# Mutating a minibinder against thymidine kinase

The target is thymidine kinase from Chloroflexus aurantiacus.

Target sequence: MTRPSDGGRIEVICGCMYSGKTEELIRRMRQVRIARQSYRIFTPRMDTRYAEGQVASHSGSRLEAITVATMKDILAHAEDAQVVAIDELHLFDDDPAEMVRGCQWLANRGVRVIVAGLDLNYRAEPFPAMMHLLALAEQVDKLYAICVKCGAYATRSQRLIDGKPAPADAPTIVVGGLDMYEARCRTCYEPAV

Starting binder: SKRERMKAFIEEMARIAGGKASEEIEKLVREFEKDPTTENAFAVFRAYATWYNPGAGLSPDDEERFKDLAIELARVIKQ

In silico complex, binder last:
Amino acid sequence: MTRPSDGGRIEVICGCMYSGKTEELIRRMRQVRIARQSYRIFTPRMDTRYAEGQVASHSGSRLEAITVATMKDILAHAEDAQVVAIDELHLFDDDPAEMVRGCQWLANRGVRVIVAGLDLNYRAEPFPAMMHLLALAEQVDKLYAICVKCGAYATRSQRLIDGKPAPADAPTIVVGGLDMYEARCRTCYEPAV
Amino acid sequence: SKRERMKAFIEEMARIAGGKASEEIEKLVREFEKDPTTENAFAVFRAYATWYNPGAGLSPDDEERFKDLAIELARVIKQ
């Protein structure tokens, strides 16, 4: 439960794919909007297939966001926002240390910083910025998905290429094959080889 | 009973999914209704768990309840 704060804070929403991280981020930001607090939402630029700087039109199903590549750009666009949300933090093309320092700088200036992102990659290894933010945050919510193999709480993102576990050195883009993800618990997760 | 609990969970999941689930999932649900074995319940569970995608059309409350029902169904199946 988030409480009103006289100072800044860091809140982390983490979990595997399909755990509902973005939905939880949006839920919190809708409450911020209802409370009439000023806010900014940031999303990362992924690759050349996505237009940089896109802002979705405001509708009942989504909130306006600013697409940027680095923490420097986040800080430049944060202005006097009372609340700063960062979705997909693990995908920003920036030094993890700079991502962490920026979140700390905002929180130390009284900003409520809400971060959503994957804690583990498909090899079940921590994303460095997320790992540090988990330790620093005043509030952490680790969400789970449904393990498609057994129904336990899923915490891993299983990458499958042509229905089989992806090798540890699999390329980011698979040409001529089917590259998919599904949620798995620790027990059902098949390590990359 | 285990069978009655499986029926109750699947019925509620089907109600929440409504027409949003594929015809293939709906066929699996009908097969379970005709023959409520553990094997048929698991086929329904796996199809729904694979289909489940937060943000894809269910309300937030329905998403949360659906996830809980899927997890409970899997627990009952394994008893």

Every structure here is a prediction, and every verdict on binding is computed from those structures rather than measured.

## Design 1: M13L/F42L

M13L/F42L is predicted to be neutral, so the starting binder remains the incumbent, the best design so far. Binder position 13, in helix 1, has no stable target contact with either side chain. In helix 3, Leu42 loses the packing of Phe42 against target Lys149, and binder Arg46 and Lys67 also lose contacts, apparently at little cost.

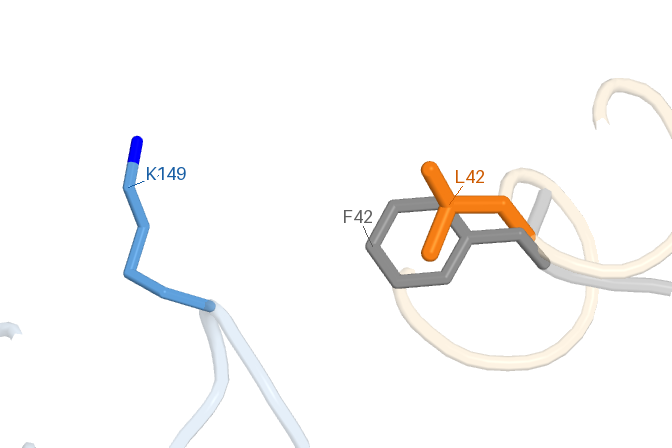
F42L beside target Lys149, with the old side chain gray, the new one orange and the target blue. These views use one predicted model apiece and draw its polar contacts as dashes; a bond that most other predictions lack is treated as absent in the text.

## Design 2: F45I/D68F/I71L

F45I/D68F/I71L ranks far lower. In the incumbent, Phe45 rests against target Ile146, Cys150 and Gly151, while Ile71 in helix 4 meets target Tyr144 and Tyr153. Binder Asp68 has no regular partner. The mutant cannot be placed reliably on the target. Losing the broad ring of Phe45 is a plausible cause, though the effects cannot be separated.

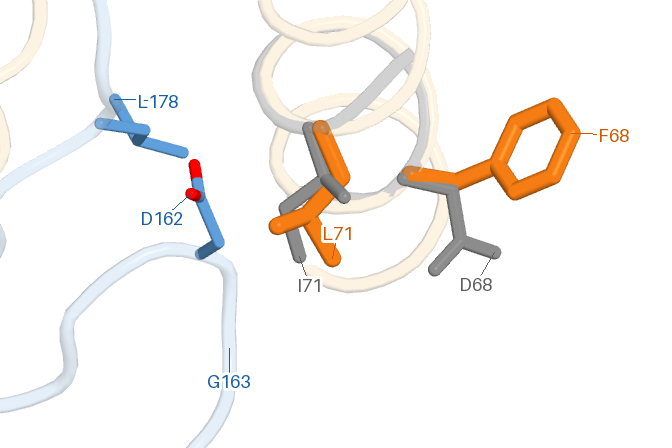
I71L and D68F near target Asp162, Gly163 and Leu178, with the old binder superimposed on the new pose.

## Design 3: Y52W/K78T

With Y52W/K78T, predicted binding is much weaker. Binder Tyr52, in helix 3, originally lies against target Ile146, and binder Lys78, in helix 4, hydrogen-bonds to the backbone of target Cys150. Threonine may be too short to reach that backbone, and tryptophan adds bulk, but the mutant's placement is too uncertain to confirm either effect.

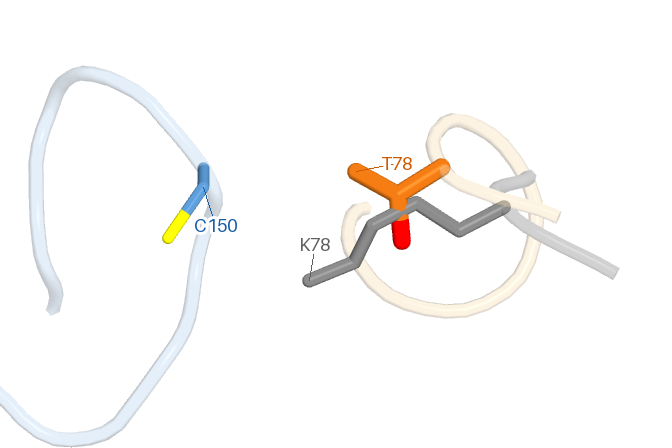
K78T beside target Cys150.

## Design 4: Y52F/G55H/K78R

Y52F/G55H/K78R ranks lower than the incumbent. It alters the same binder partners of target Ile146 and Cys150, this time preserving ring size and charge, and replaces a loop glycine that has no lasting contact. Histidine could restrict that loop, but without a dependable model of the complex the cause stays open.

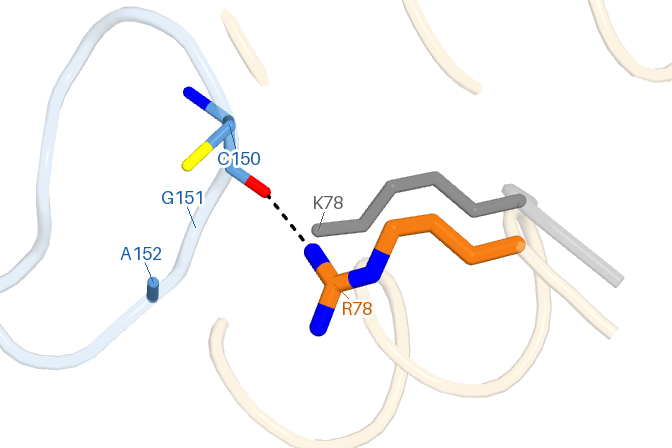
K78R with target Cys150, Gly151 and Ala152.

## Design 5: F42H/P54R

F42H/P54R is predicted to bind much more tightly and becomes the incumbent. Binder His42 exchanges packing against target Lys149 for a hydrogen bond to its backbone. At the end of helix 3, Arg54 keeps proline's contact with target Tyr18 and adds a hydrogen bond to the backbone of target Tyr181.

Both new side chains can donate hydrogen bonds, which their predecessors cannot. This may outweigh the contacts that binder Lys67 and Ile71 lose with target Tyr144 and Tyr153.

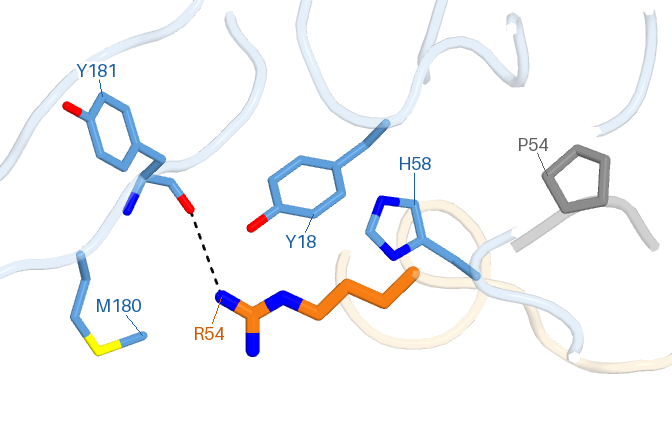
P54R among target Tyr18, His58, Met180 and Tyr181, with the old binder overlaid on the new pose.

## Design 6: N53I/K67L

N53I/K67L is predicted to be strongly deleterious. The incumbent's Asn53, in helix 3, nestles against target Tyr18 and Ile146 and hydrogen-bonds to the Ile146 backbone. Binder Lys67 also touches Ile146. No trustworthy arrangement emerges for the mutant, but an isoleucine side chain cannot supply that hydrogen bond, which may contribute to the loss.

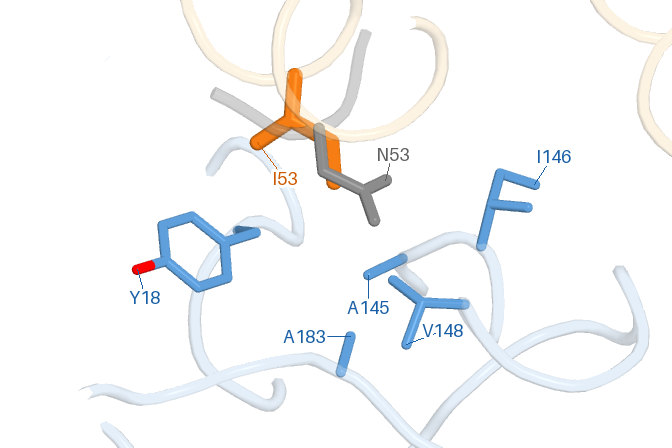
N53I with target Tyr18, Ala145, Ile146, Val148 and Ala183.

## Design 7: E26K/T50F/G55N

The modelled interface deteriorates sharply with E26K/T50F/G55N. Binder Phe50 presses against target Val148 and Glu182, where threonine only grazes Val148. Binder Asn55 gains hydrogen bonds to target Glu23 and Ser57, while position 26 in helix 2 stays out of contact.

However, binder Arg46 loses the salt bridge it makes to Glu182 in the incumbent, and His42 loses its bond to target Lys149. The bulky ring may disturb the salt bridge, so new contacts need not mean a net gain.

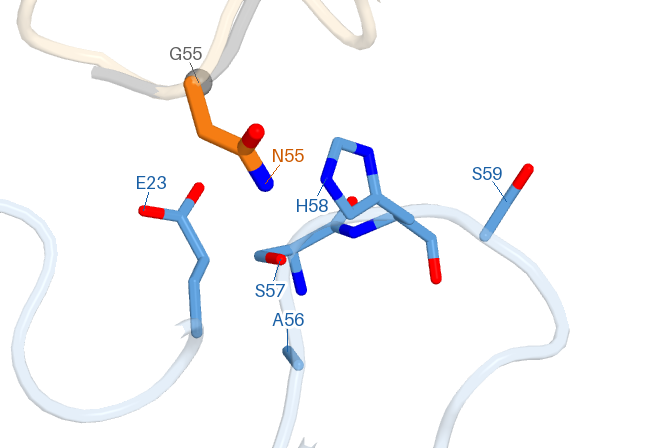
G55N near target Glu23, Ala56, Ser57, His58 and Ser59.

## Design 8: S1G/Q79E

S1G/Q79E leaves predicted binding essentially unchanged and is not kept. These are the binder's terminal residues, and neither engages the target before or after mutation. Binder Lys67 and Ile71 regain contacts with target Tyr144 and Tyr153, without evident benefit.

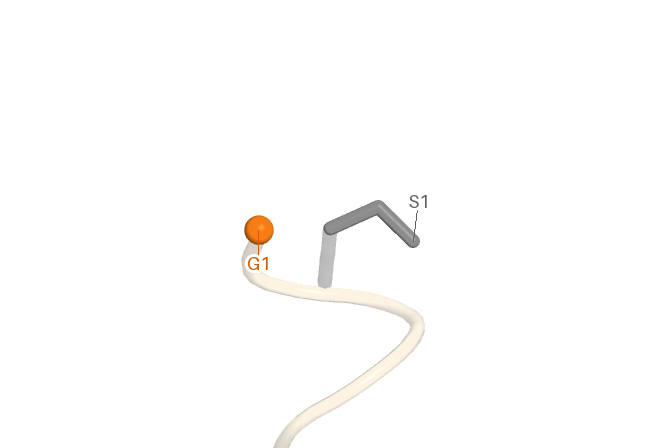
S1G, with no target residue near enough to draw.

## Design 9: F9L/I16A/T50I

F9L/I16A/T50I ranks slightly higher and is carried forward. Binder positions 9 and 16, in helix 1, remain out of steady contact, but Ile50 now packs against target Val148. Isoleucine keeps threonine's branched shape while offering a nonpolar surface to valine. That could explain the small gain, although the helix 1 mutations may contribute indirectly.

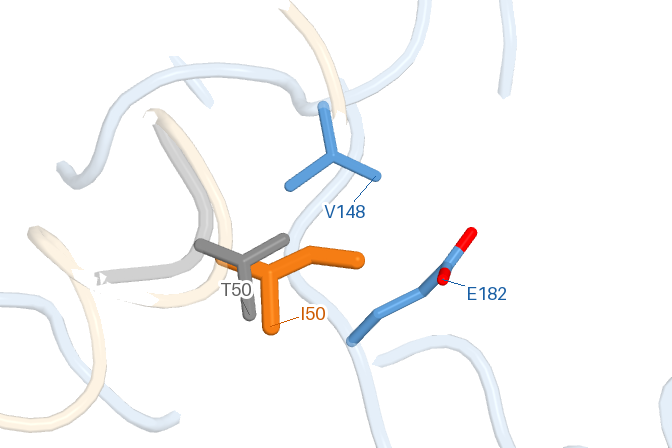
T50I beside target Val148 and Glu182.

## Design 10: E4R/A70V

Predicted binding is stronger with E4R/A70V, which becomes the incumbent. In helix 4, Val70 packs against target Ile146, which alanine scarcely reaches, and binder Phe45 shifts from Ile146 to target Lys149. An unfavorable approach between binder Glu63 and target Glu23 also disappears. Better filling and less repulsion may both help. Binder position 4 has no stable target contact, but an indirect role is not excluded.

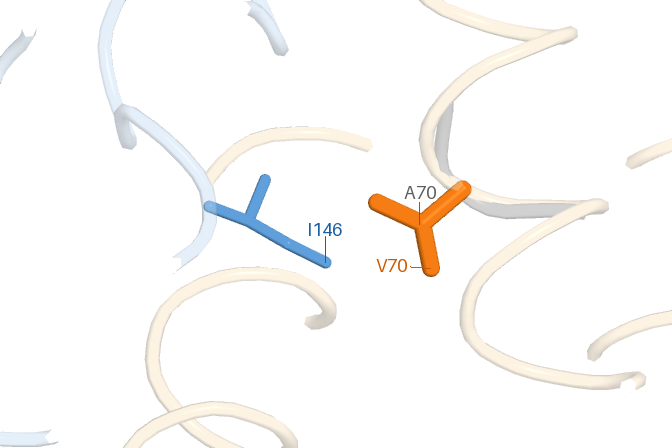
A70V beside target Ile146.

## Design 11: R46Y/N53G

R46Y/N53G is predicted to bind far more weakly. Tyrosine lacks the charge that pairs binder Arg46 with target Glu182. Glycine removes the side chain with which binder Asn53 contacts target Tyr18 and bonds to Ile146. The mutant has no well-defined placement, consistent with helix 3 losing its polar anchors.

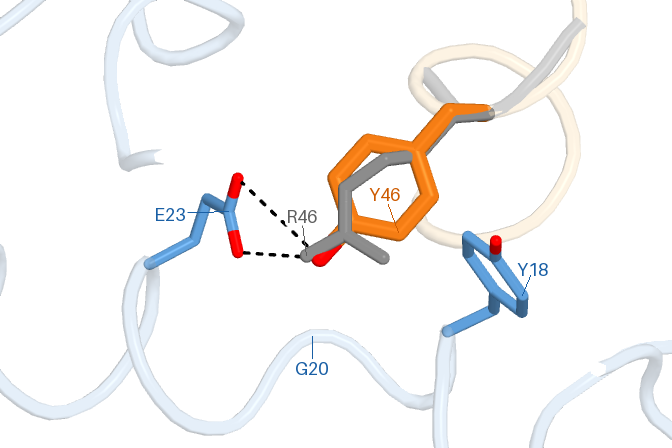
R46Y near target Tyr18, Gly20 and Glu23, with the old binder superimposed on the new pose.

## Design 12: R46H/R54W/A74K

R46H/R54W/A74K ranks much lower. It removes the binder arginines that engage target Glu182 and the Tyr181 backbone. It also puts a long, charged side chain where Ala74, in helix 4, just brushes target Cys150 and Gly151. Any of these could be costly, and the predicted complex is too uncertain to distinguish them.

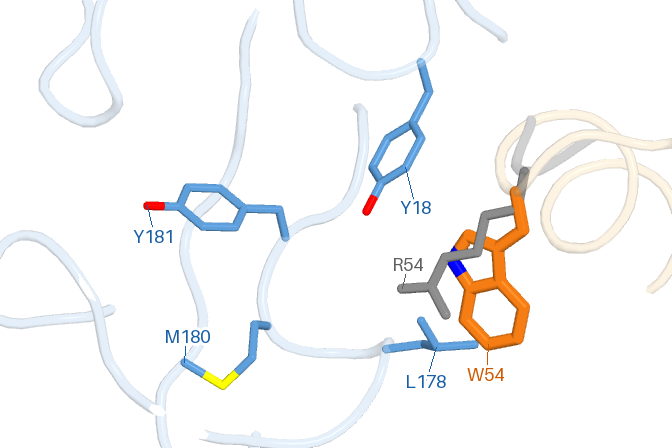
R54W with target Tyr18, Leu178, Met180 and Tyr181.

## Design 13: Y52W/V70L

Y52W/V70L ranks about level with the incumbent, which stays. Binder Trp52 maintains the contact with target Ile146, whereas Leu70 loses it. New hydrogen bonds elsewhere, to target Leu178 and His58, may compensate. Since tryptophan is tolerated here, K78T becomes the likelier cause of the loss in design 3, although the backgrounds differ.

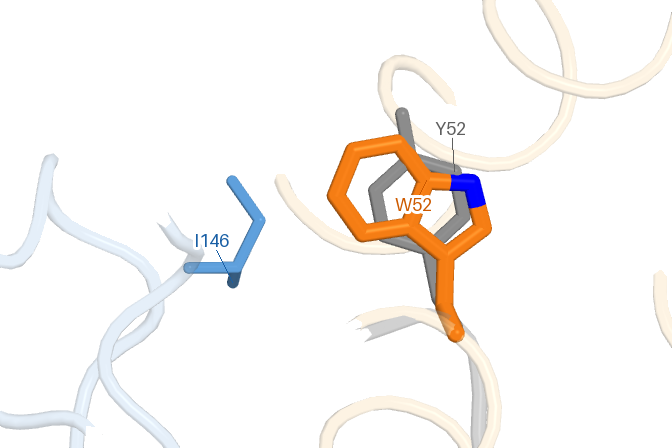
Y52W beside target Ile146.

## Design 14: R46Y/V70M

With R46Y/V70M, predicted binding is far weaker. The binder gives up the charge that pairs with target Glu182, and a longer, flexible methionine replaces the valine against target Ile146. The new contacts cannot be assigned reliably, but the missing salt bridge is a reasonable suspect.

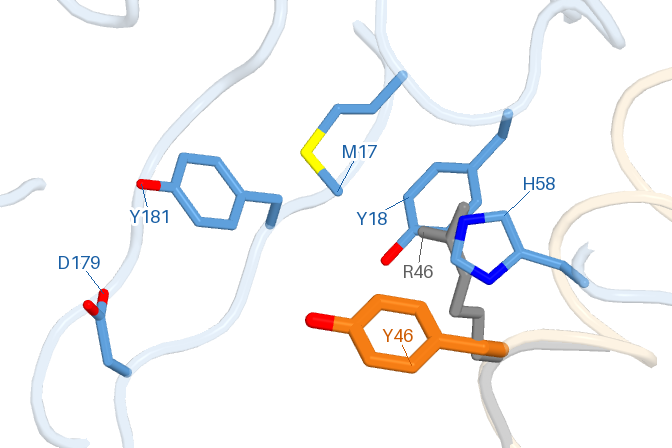
R46Y near target Met17, Tyr18, His58, Asp179 and Tyr181, with the old binder overlaid on the new pose.

## Design 15: I50Y/R54I

I50Y/R54I is predicted to be highly deleterious. Binder Tyr50 lies against target Glu182 instead of Val148. Binder Ile54 still touches target Tyr18, and its backbone bonds to target His58, but the hydrogen bond to Tyr181 is gone. Like charges also approach: binder Arg46 nears target Lys149, and binder Glu63 nears target Glu23. Poorer packing and poorer polar pairing probably both contribute.

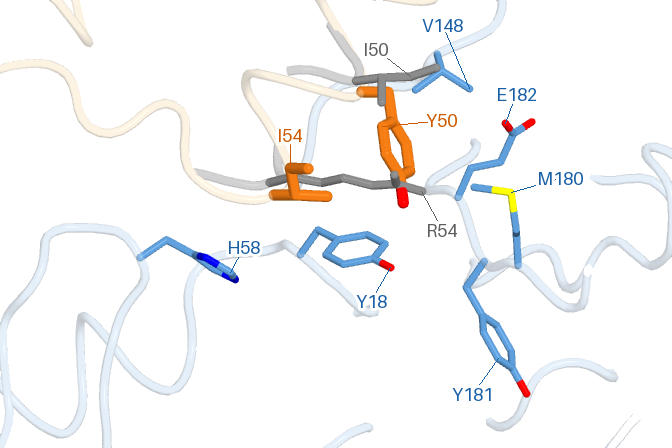
R54I and I50Y among target Tyr18, His58, Val148, Met180, Tyr181 and Glu182.

## Design 16: H42F/R75K

H42F/R75K is predicted to be neutral and is not adopted. Restoring binder Phe42 trades the hydrogen bond to target Lys149 for packing, while binder position 75 has no consistent partner either way. This suggests that P54R supplies most of the gain in design 5, although a new salt bridge from Arg54 to target Asp179 could mask a loss here.

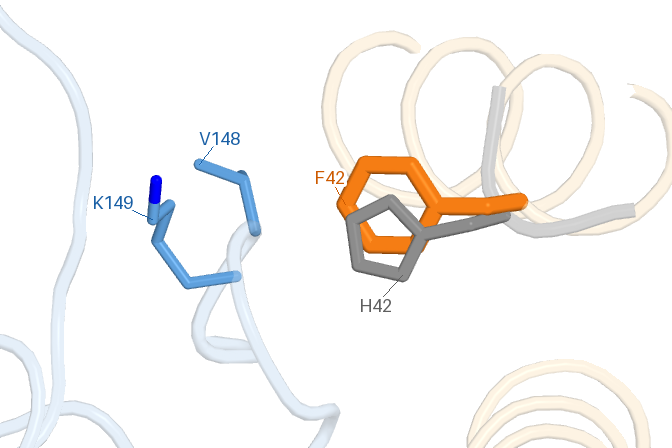
H42F beside target Val148 and Lys149.

## Design 17: R46K/I71S

The modelled interface deteriorates greatly with R46K/I71S. Binder Lys46 keeps the positive charge but loses the salt bridge to target Glu182 and only skims Val148. Binder Ser71 gains a hydrogen bond to the backbone of target Gly151, while binder His42 loses its own to Lys149. Charge alone seems insufficient at position 46, where arginine's reach and forked tip may matter, though I71S could share responsibility.

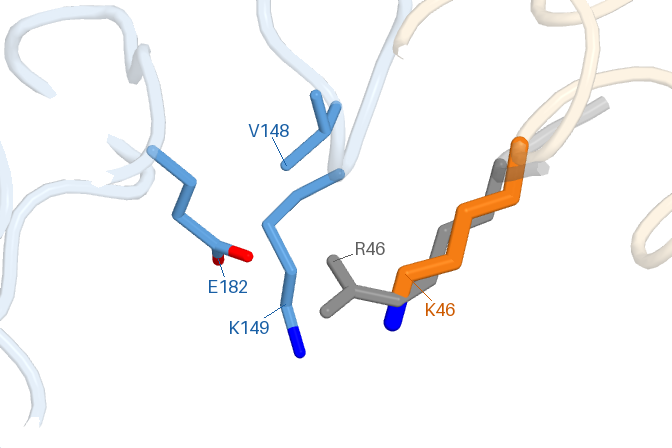
R46K with target Val148, Lys149 and Glu182.

## The resulting binder and the target's preferences

Design 10 is the best overall. It carries E4R/F9L/I16A/F42H/T50I/P54R/A70V, ranks far higher than the starting binder and has a confidently predicted interface.

Final binder: SKRRRMKALIEEMARAAGGKASEEIEKLVREFEKDPTTENAHAVFRAYAIWYNRGAGLSPDDEERFKDLVIELARVIKQ

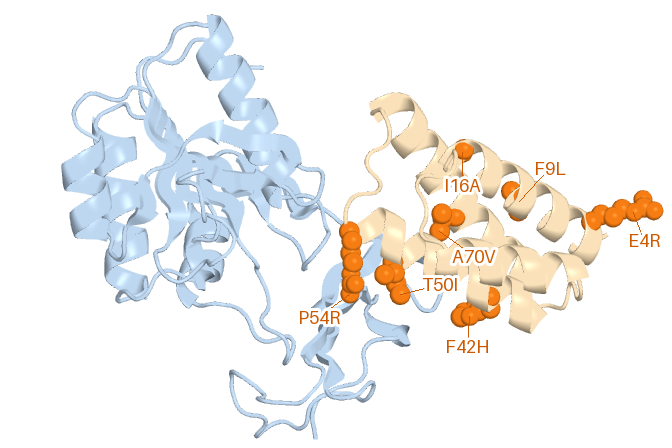
The final complex, with the target pale blue, the binder pale orange and side chains that differ from the start as orange spheres.

The predictions favor a binder whose helices 3 and 4 cover the target from Ile146 to Gly151 with largely nonpolar surfaces. Binder Phe45 spans target Val148 to Gly151, Ala49 and Ile50 meet Val148, and Tyr52, Lys67 and Val70 gather around Ile146. Binder position 52 appears to accept tyrosine or tryptophan, and position 42 histidine or phenylalanine.

Around this packing, they favor specific polar side chains on the binder: Arg46 for target Glu182, Asn53 for the Ile146 backbone, and Arg54 for Tyr18 and the Tyr181 backbone. They disfavor designs that replace these residues, shrink Phe45, alter Lys78 beside target Cys150, or put an aromatic ring at position 50. Because every design combines mutations, each of these preferences remains an inference.